Side-chain substitutions in a minibinder against a DUF7793 protein

The target is a bacterial DUF7793 domain-containing protein: MRYKVWYDAANHLVRAEVLESLTKEDAGDMMMKIEAELLKNGTRLGIMDLSNAGSIKKVSKETREVYKEHAKRLSLDRAAVIVDSPVLRMIARVALTALGQSGTAKFVKSETEALKWLKSKK

The starting binder is a 75-residue, four-helix design: DDDDDSDDAPDFISHIIDALLSDNSIESILRKTIRFFRERGNDAILERMAKIMKKQGTTPYEEYIVRAFAEILKE

Predicted structure:
């Protein structure tokens, strides 16, 4: 399976993990499952785990457009994205701060950091 | 150039995820990020980013990124 989506009841948030490069269909399916879990469980918090990115191959433009379309419809207050790239974490932090959106998303290096940030309420 | 601030963050997050999912060098990531904001008319955001980078005490790795960002921004 190329991805996992589940509700983390202990932390009252939806979690997604990408394990392999997604097809267009998988991206749409994953995003629909994320939306469904958010609505079903009444949470607006999420974690997207991309820490396996070193083994993930390039995602097509079509697949990215599917992700973008669904992302606009998600009812998320805060999302943590787990990435294993210090340069991307730094650039994301700086840009989101410059955009005045540092409270809506954070790129972190671990699940522990993701949970700490999501629980810190802003 | 300020009318889509609510859309910039999701689009920017998608841009970062795109960079993560491709074989991009540090310089390629920085060039694409600067282009992202310039194409949207957001030079003010790029100026703020430069200021934020200067304020942060940084490791040698982070100093390299800050210098590279500043050099590419001049292009």
């Amino acid at each position: 399976m190329r991805y996992k989506v589940w509700y983390d009841a202990a932390n009252h948030l939806v979690r997604a993990e990408v394990l392999e490069s997604l097809t267009k269909e998988d991206a749409g399916d994953m995003m629909m499952k994320i939306e469904a879990e958010l609505l079903k469980n009444g949470t607006r918090l999420g974690i997207m785990d991309l820490s396996n990115a070193g083994s993930i191959k390039k995602v097509s433009k079509e697949t990215r457009e599917v992700y973008k379309e669904h992302a606009k419809r998600l009812s998320l207050d805060r999302a943590a994205v787990i990435v294993d790239s210090p340069v991307l974490r730094m650039i994301a932090r700086v840009a989101l701060t410059a955009l005045g959106q540092s409270g809506t998303a954070k790129f972190v290096k671990s699940e522990t950091e993701a949970l700490k940030w999501l629980k810190s309420k802003k | 150039d300020d009318d889509d601030d609510s859309d910039d963050a999701p689009d920017f997050i998608s841009h970062i995820i795109d960079a993560l999912l491709s074989d991009n060098s540090i310089e390629s990531i920085l060039r694409k990020t600067i282009r992202f904001f310039r194409e949207r008319g957001n030079d003010a955001i790029l100026e703020r980013m430069a200021k934020i980078m200067k304020k942060q005490g940084t490791t040698p790795y982070e100093e390299y990124i800050v210098r590279a960002f500043a050099e590419i921004l001049k292009e």

The site is largely hydrophobic. Binder helix 1 lies along a surface that includes target Leu50, Tyr67 and Phe107, while the other helices gather around the target helix running from Pro86 to Leu99. All structures here are modeled, so every effect on binding is a prediction, not a measurement. Each mutant is made from, and compared with, the parent sequence, meaning the best design so far.

Problem. What does Asp5→Tyr do near the start of binder helix 1?

Solution. Computed binding hardly changes. Aspartate only grazes target Gln101, whereas tyrosine reaches target Leu99, but this hydrophobic contact brings no clear benefit. Asp5 stays.

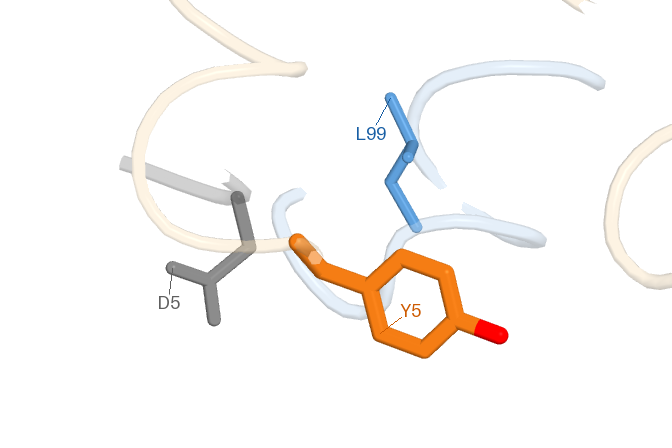
Asp5→Tyr beside target Leu99, with the old side chain in gray, the new one in orange and the target in blue. Only one of the repeated predictions is pictured each time, with dashes for its possible hydrogen bonds; only those that persist from model to model count as bonds in the text.

Problem. How does Ser14→Leu, midway along helix 1, fare?

Solution. The mutant ranks about the same and is set aside. Serine skims target Tyr67, while the larger leucine rests against target Lys68, apparently adding little.

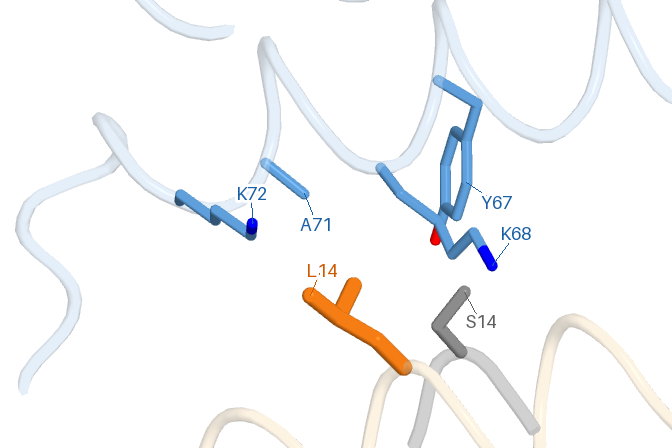
Ser14→Leu with target Tyr67, Lys68, Ala71 and Lys72.

Problem. What follows from Tyr61→Arg in helix 4?

Solution. Predicted binding holds level, so Tyr61 remains. The ring lightly brushes target Pro86 and Val87, and arginine settles against Pro86. A salt bridge also appears between binder Asp18 and target Lys68, without evident gain.

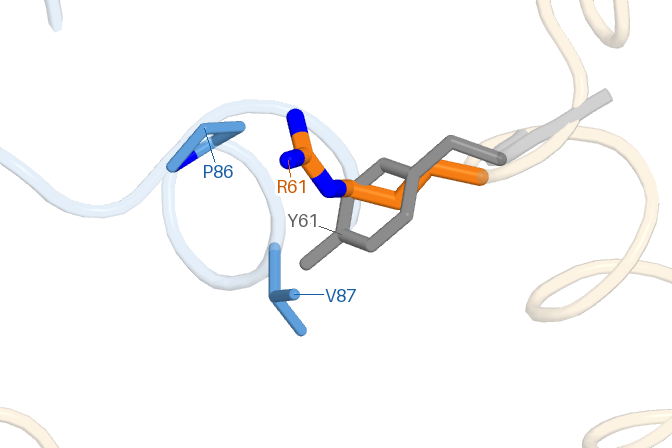
Tyr61→Arg near target Pro86 and Val87.

Problem. What happens when Ile13→Val and Leu21→Phe in helix 1 join Thr33→Val in helix 2?

Solution. The ranking barely moves, and the parent sequence stands. The shorter Val13 keeps target Phe107 but loses Ala105. Phe21 trades target Ile56 for Ala53 while retaining Val59, and Val33 meets target Ile91 as threonine does. The individual effects could be small or could cancel.

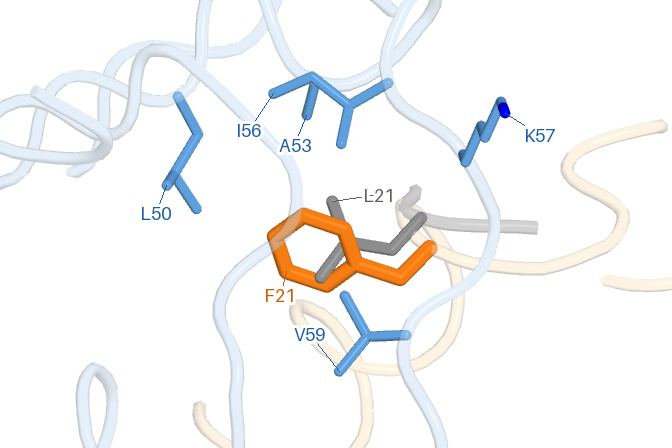
Leu21→Phe among target Leu50, Ala53, Ile56 and Val59.

Problem. Does Arg48→Lys in helix 3 alter the prediction?

Solution. Not appreciably, and Arg48 is retained. Both side chains lie against target Ala98, but only arginine hydrogen-bonds to its backbone, which suggests that this bond contributes little.

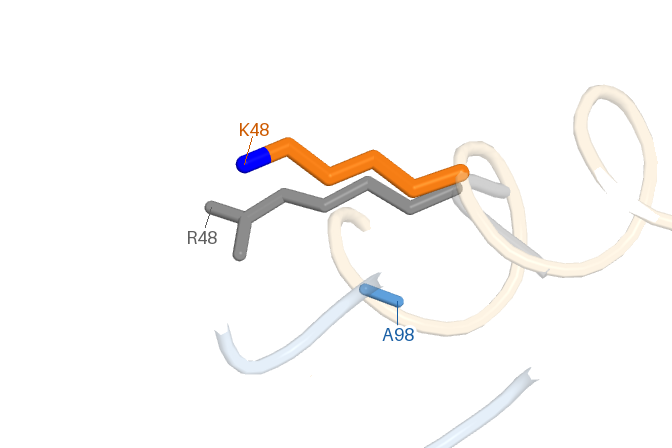
Arg48→Lys next to target Ala98.

Problem. How do Pro10→Lys, Ile13→Val and Ile16→Met, all in helix 1, perform together?

Solution. Computed binding goes up, and this mutant becomes the parent sequence. Proline has no steady target partner, whereas Lys10 hydrogen-bonds to the backbone of target Leu74. Val13 and Met16 both keep target Phe107, giving up target Ala105 and Leu88 respectively, and binder Ile17 gains target Val81. The new bond or the removal of a helical proline may help, but no substitution can be credited alone.

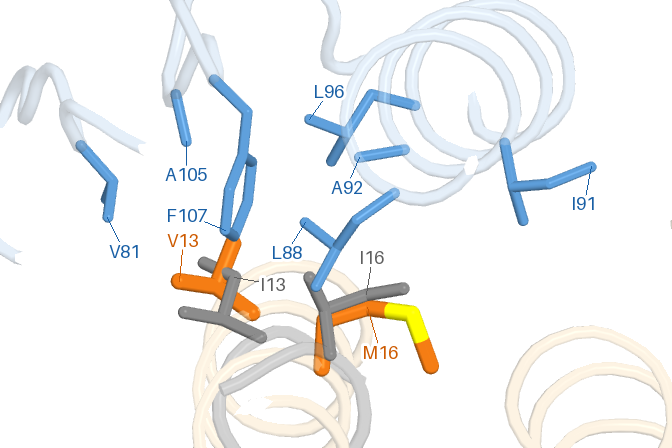
Ile13→Val and Ile16→Met with target Val81, Leu88, Ala105 and Phe107.

Problem. What comes of Lys10→Leu and Val13→Leu in helix 1, plus Ile52→Leu in helix 3?

Solution. The mutant ranks lower and is dropped. Leucine's side chain cannot replace the Lys10 hydrogen bond to target Leu74 and finds no lasting contact. Leu13 adds target Ala105 to Phe107, yet binder Ile17 loses target Tyr67 and Val81. Position 52 keeps target Val94, Thr97 and Ala98. The losses point toward helix 1, though the effects are not separated.

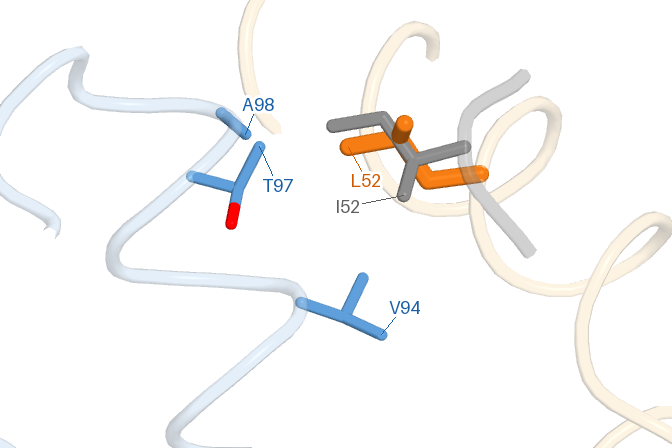
Ile52→Leu against target Val94, Thr97 and Ala98.

Problem. What is the effect of Ile17→Phe in helix 1?

Solution. This mutant is predicted to bind more weakly, so Ile17 stays. Isoleucine nestles among target Leu50, Tyr67, Val81 and Phe107. The ring exchanges target Tyr67 and Phe107 for Met48 and Ala71. Binder Lys10 also loses its hydrogen bond and binder Leu20 loses target Ala53, suggesting that the extra bulk disturbs how the helix sits.

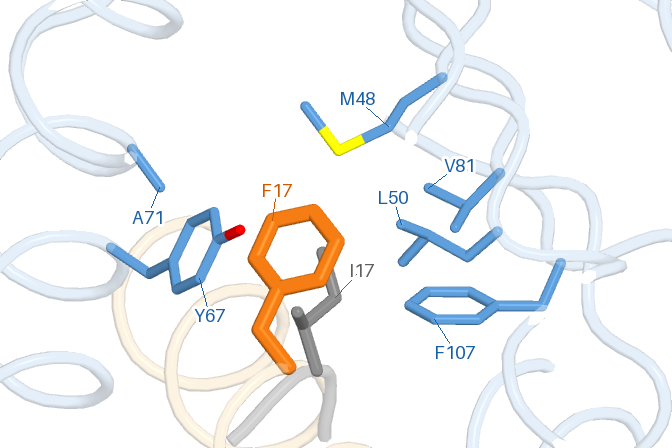
Ile17→Phe amid target Met48, Leu50, Tyr67, Ala71, Val81 and Phe107.

Problem. How does Ser14→Leu behave in the present parent sequence?

Solution. Again the ranking is essentially unchanged, and serine is kept. Its glancing contacts with target Tyr67, Lys68 and Ala71 give way to leucine packing against target Lys68, Ala71 and Lys72. A patch flanked by flexible, charged lysines may offer little reward for hydrophobic cover.

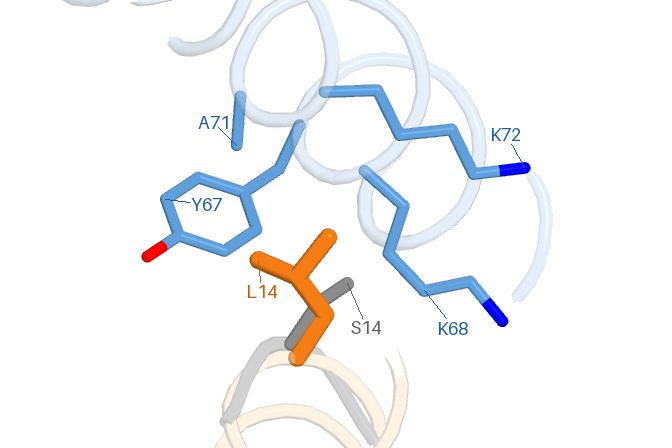
Ser14→Leu facing target Tyr67, Lys68, Ala71 and Lys72.

Problem. Where does Phe37→Leu, in helix 2, leave the design?

Solution. Computed binding goes down, and the substitution is rejected. Phenylalanine covers target Ala95 and Leu99, while leucine makes no steady target contact. Both are hydrophobic, so the ring's reach and breadth probably make the difference.

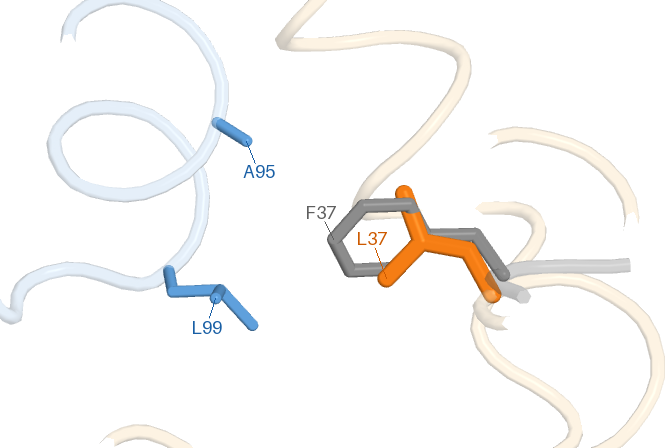
Phe37→Leu opposite target Ala95 and Leu99.

Problem. What does Leu21→Phe do on its own?

Solution. It ranks alongside the parent sequence and is not adopted. Leu21 contacts target Val59 and Arg64 and forms backbone hydrogen bonds with target Lys58 and Val59. Phenylalanine lacks those bonds but lies against target Leu50, Ala53 and Val59, perhaps an even trade.

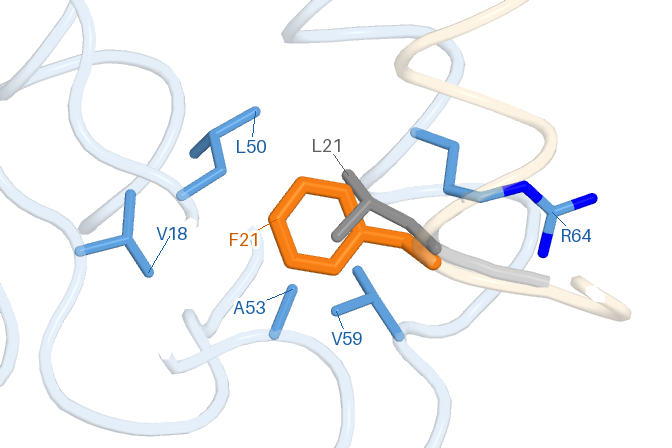
Leu21→Phe with target Leu50, Ala53, Val59 and Arg64.

Problem. How does the interface respond to Val13→Tyr in helix 1?

Solution. Weaker binding is predicted, so Val13 remains. Valine touches only target Phe107, while tyrosine also reaches target strand residues Ala79, Val81 and Ala105. However, binder Ile17 loses target Val81, and the binder's Lys10 hydrogen bond disappears. The ring seems to gain its contacts at its neighbors' expense.

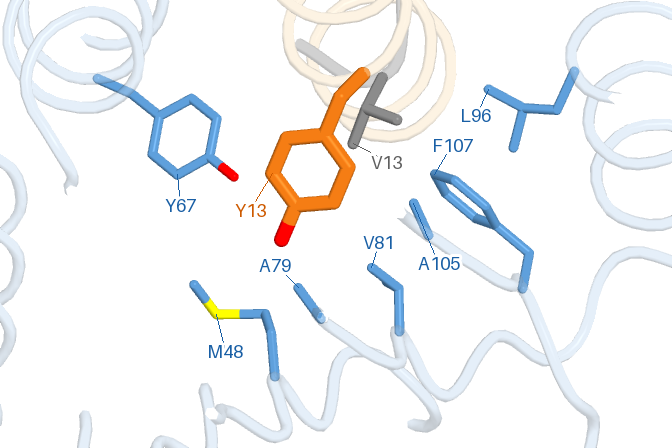
Val13→Tyr near target Ala79, Val81, Ala105 and Phe107.

Problem. What results from Ile52→Leu alone?

Solution. Computed binding stays about level, and Ile52 is retained. Either isomer sits against target Val94, Thr97 and Ala98. This supports the inference that the helix 1 substitutions account for the lower rank of the earlier mutant containing Leu52.

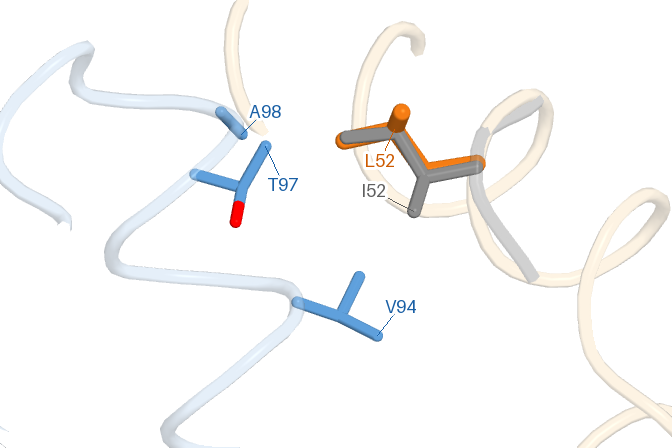
Ile52→Leu beside target Val94, Thr97 and Ala98.

Problem. How does a mutant combining Lys10→Pro, Phe37→Trp and Ile52→Met, across helices 1 to 3, compare?

Solution. It ranks lower, leaving the parent sequence in place. Proline forfeits the hydrogen bond to target Leu74, and Trp37 holds target Leu99 but loses Ala95. Met52 preserves isoleucine's partners, although binder Arg48 no longer rests against target Ala98. Any of these losses could contribute.

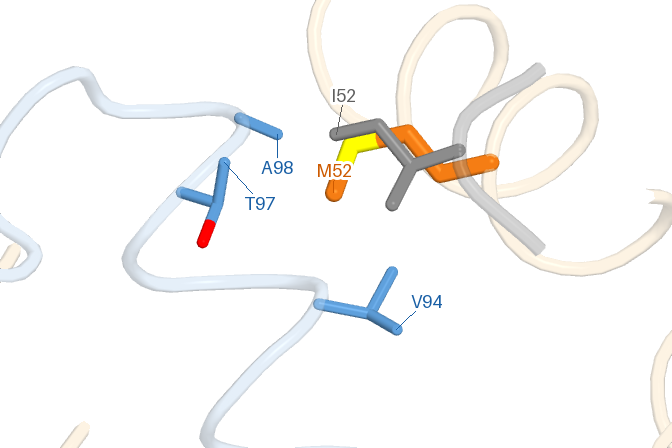
Ile52→Met with target Val94, Thr97 and Ala98.

Problem. What happens with Tyr61→Leu in helix 4?

Solution. The prediction is much the same, and tyrosine stays. In this parent sequence, Tyr61 contacts target Pro86 and hydrogen-bonds to the backbone of target Val87. Leucine keeps only Pro86. Together with the arginine result, this suggests a tolerant position.

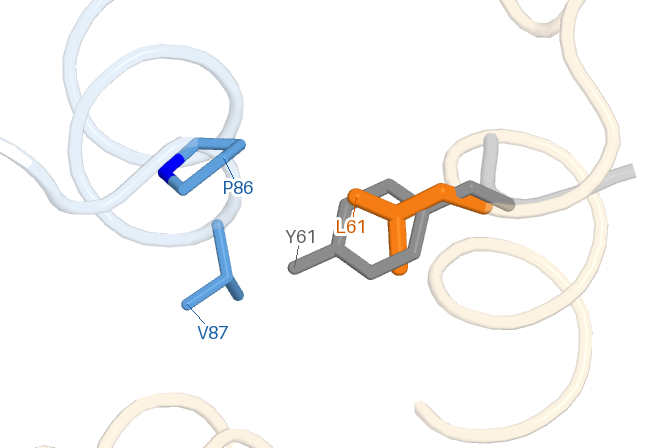
Tyr61→Leu beside target Pro86 and Val87.

Problem. How does Lys10→Trp in helix 1 fare?

Solution. The mutant is predicted to bind more tightly and becomes the parent sequence. The hydrogen bond to target Leu74 is gone, but the indole ring spreads across target Leu76, Arg78, Ala79, Thr104 and Ala105. This broad packing, which neither proline nor leucine achieves, probably outweighs both that bond and a lost backbone bond between binder Leu21 and target Val59.

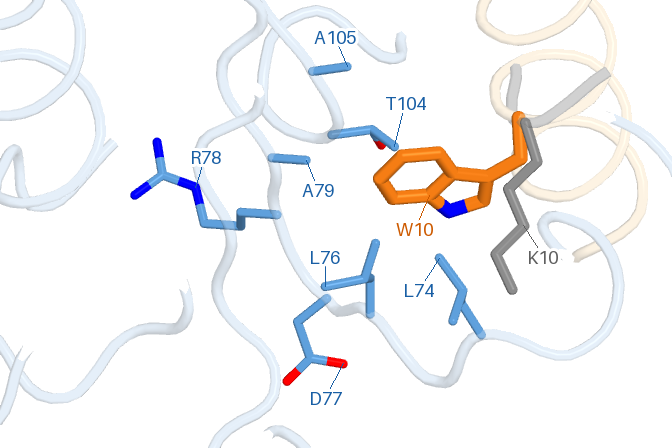
Lys10→Trp among target Leu74, Leu76, Arg78, Ala79, Thor104 and Ala105.

Problem. What do Asp5→Lys and Ala9→Gln in helix 1 do together with Ile29→Phe in helix 2?

Solution. Computed binding shows no clear shift, and none is carried forward. Lys5 loses aspartate's faint contact with target Gln101, while Gln9 keeps target Gln101 and adds Thr104. Phe29 shares isoleucine's partners, target Val87, Leu88 and Ile91. Elsewhere, gains by binder Met16 may offset losses by binder Ile17, Leu20 and Thr33.

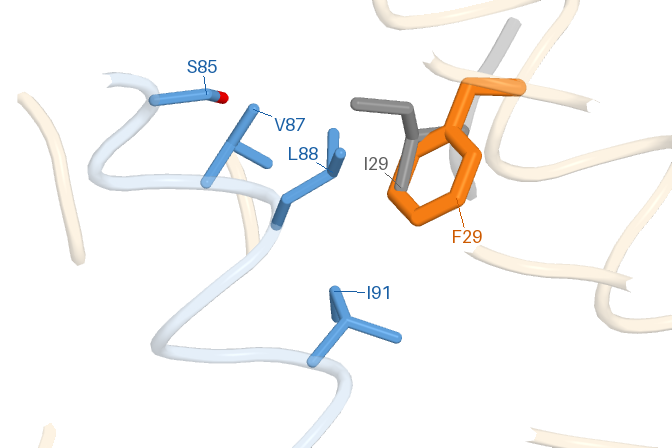
Ile29→Phe near target Ser85, Val87, Leu88 and Ile91.

The best design overall carries Pro10→Trp, Ile13→Val and Ile16→Met, and ranks far higher than the start: DDDDDSDDAWDFVSHMIDALLSDNSIESILRKTIRFFRERGNDAILERMAKIMKKQGTTPYEEYIVRAFAEILKE

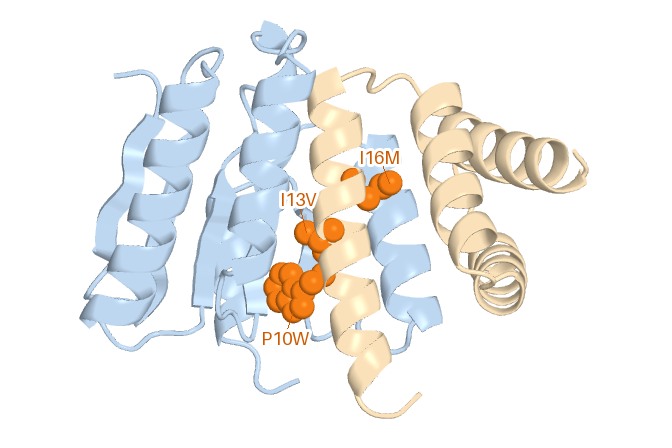
The final complex, with the target in pale blue, the binder in pale orange and side chains that differ from the start as orange spheres.

The predictions favor a mainly hydrophobic binder face with side chains sized to each position. On helix 1, they favor tryptophan at position 10 to reach the patch around target Leu76 and Ala79, a compact residue such as valine at 13, and isoleucine at 17. Val13 and Met16 both meet target Phe107, though neither has a demonstrated benefit of its own. Binder Phe12, Leu20 and Leu21 extend this face, and binder Asp18 forms a salt bridge with target Arg64.

Against the target helix bearing Ala95 and Leu99, the predictions favor phenylalanine at binder position 37, accompanied in the model by nonpolar binder residues such as Ile29, Ile45, Met49 and Ile52. Binder positions 5, 14, 21, 48, 52 and 61 tolerate the single substitutions tried without clear gain. The changes to avoid are shrinking Phe37 to leucine and placing aromatic rings at 13 or 17, where new contacts come with the loss of neighboring ones and computed binding goes down.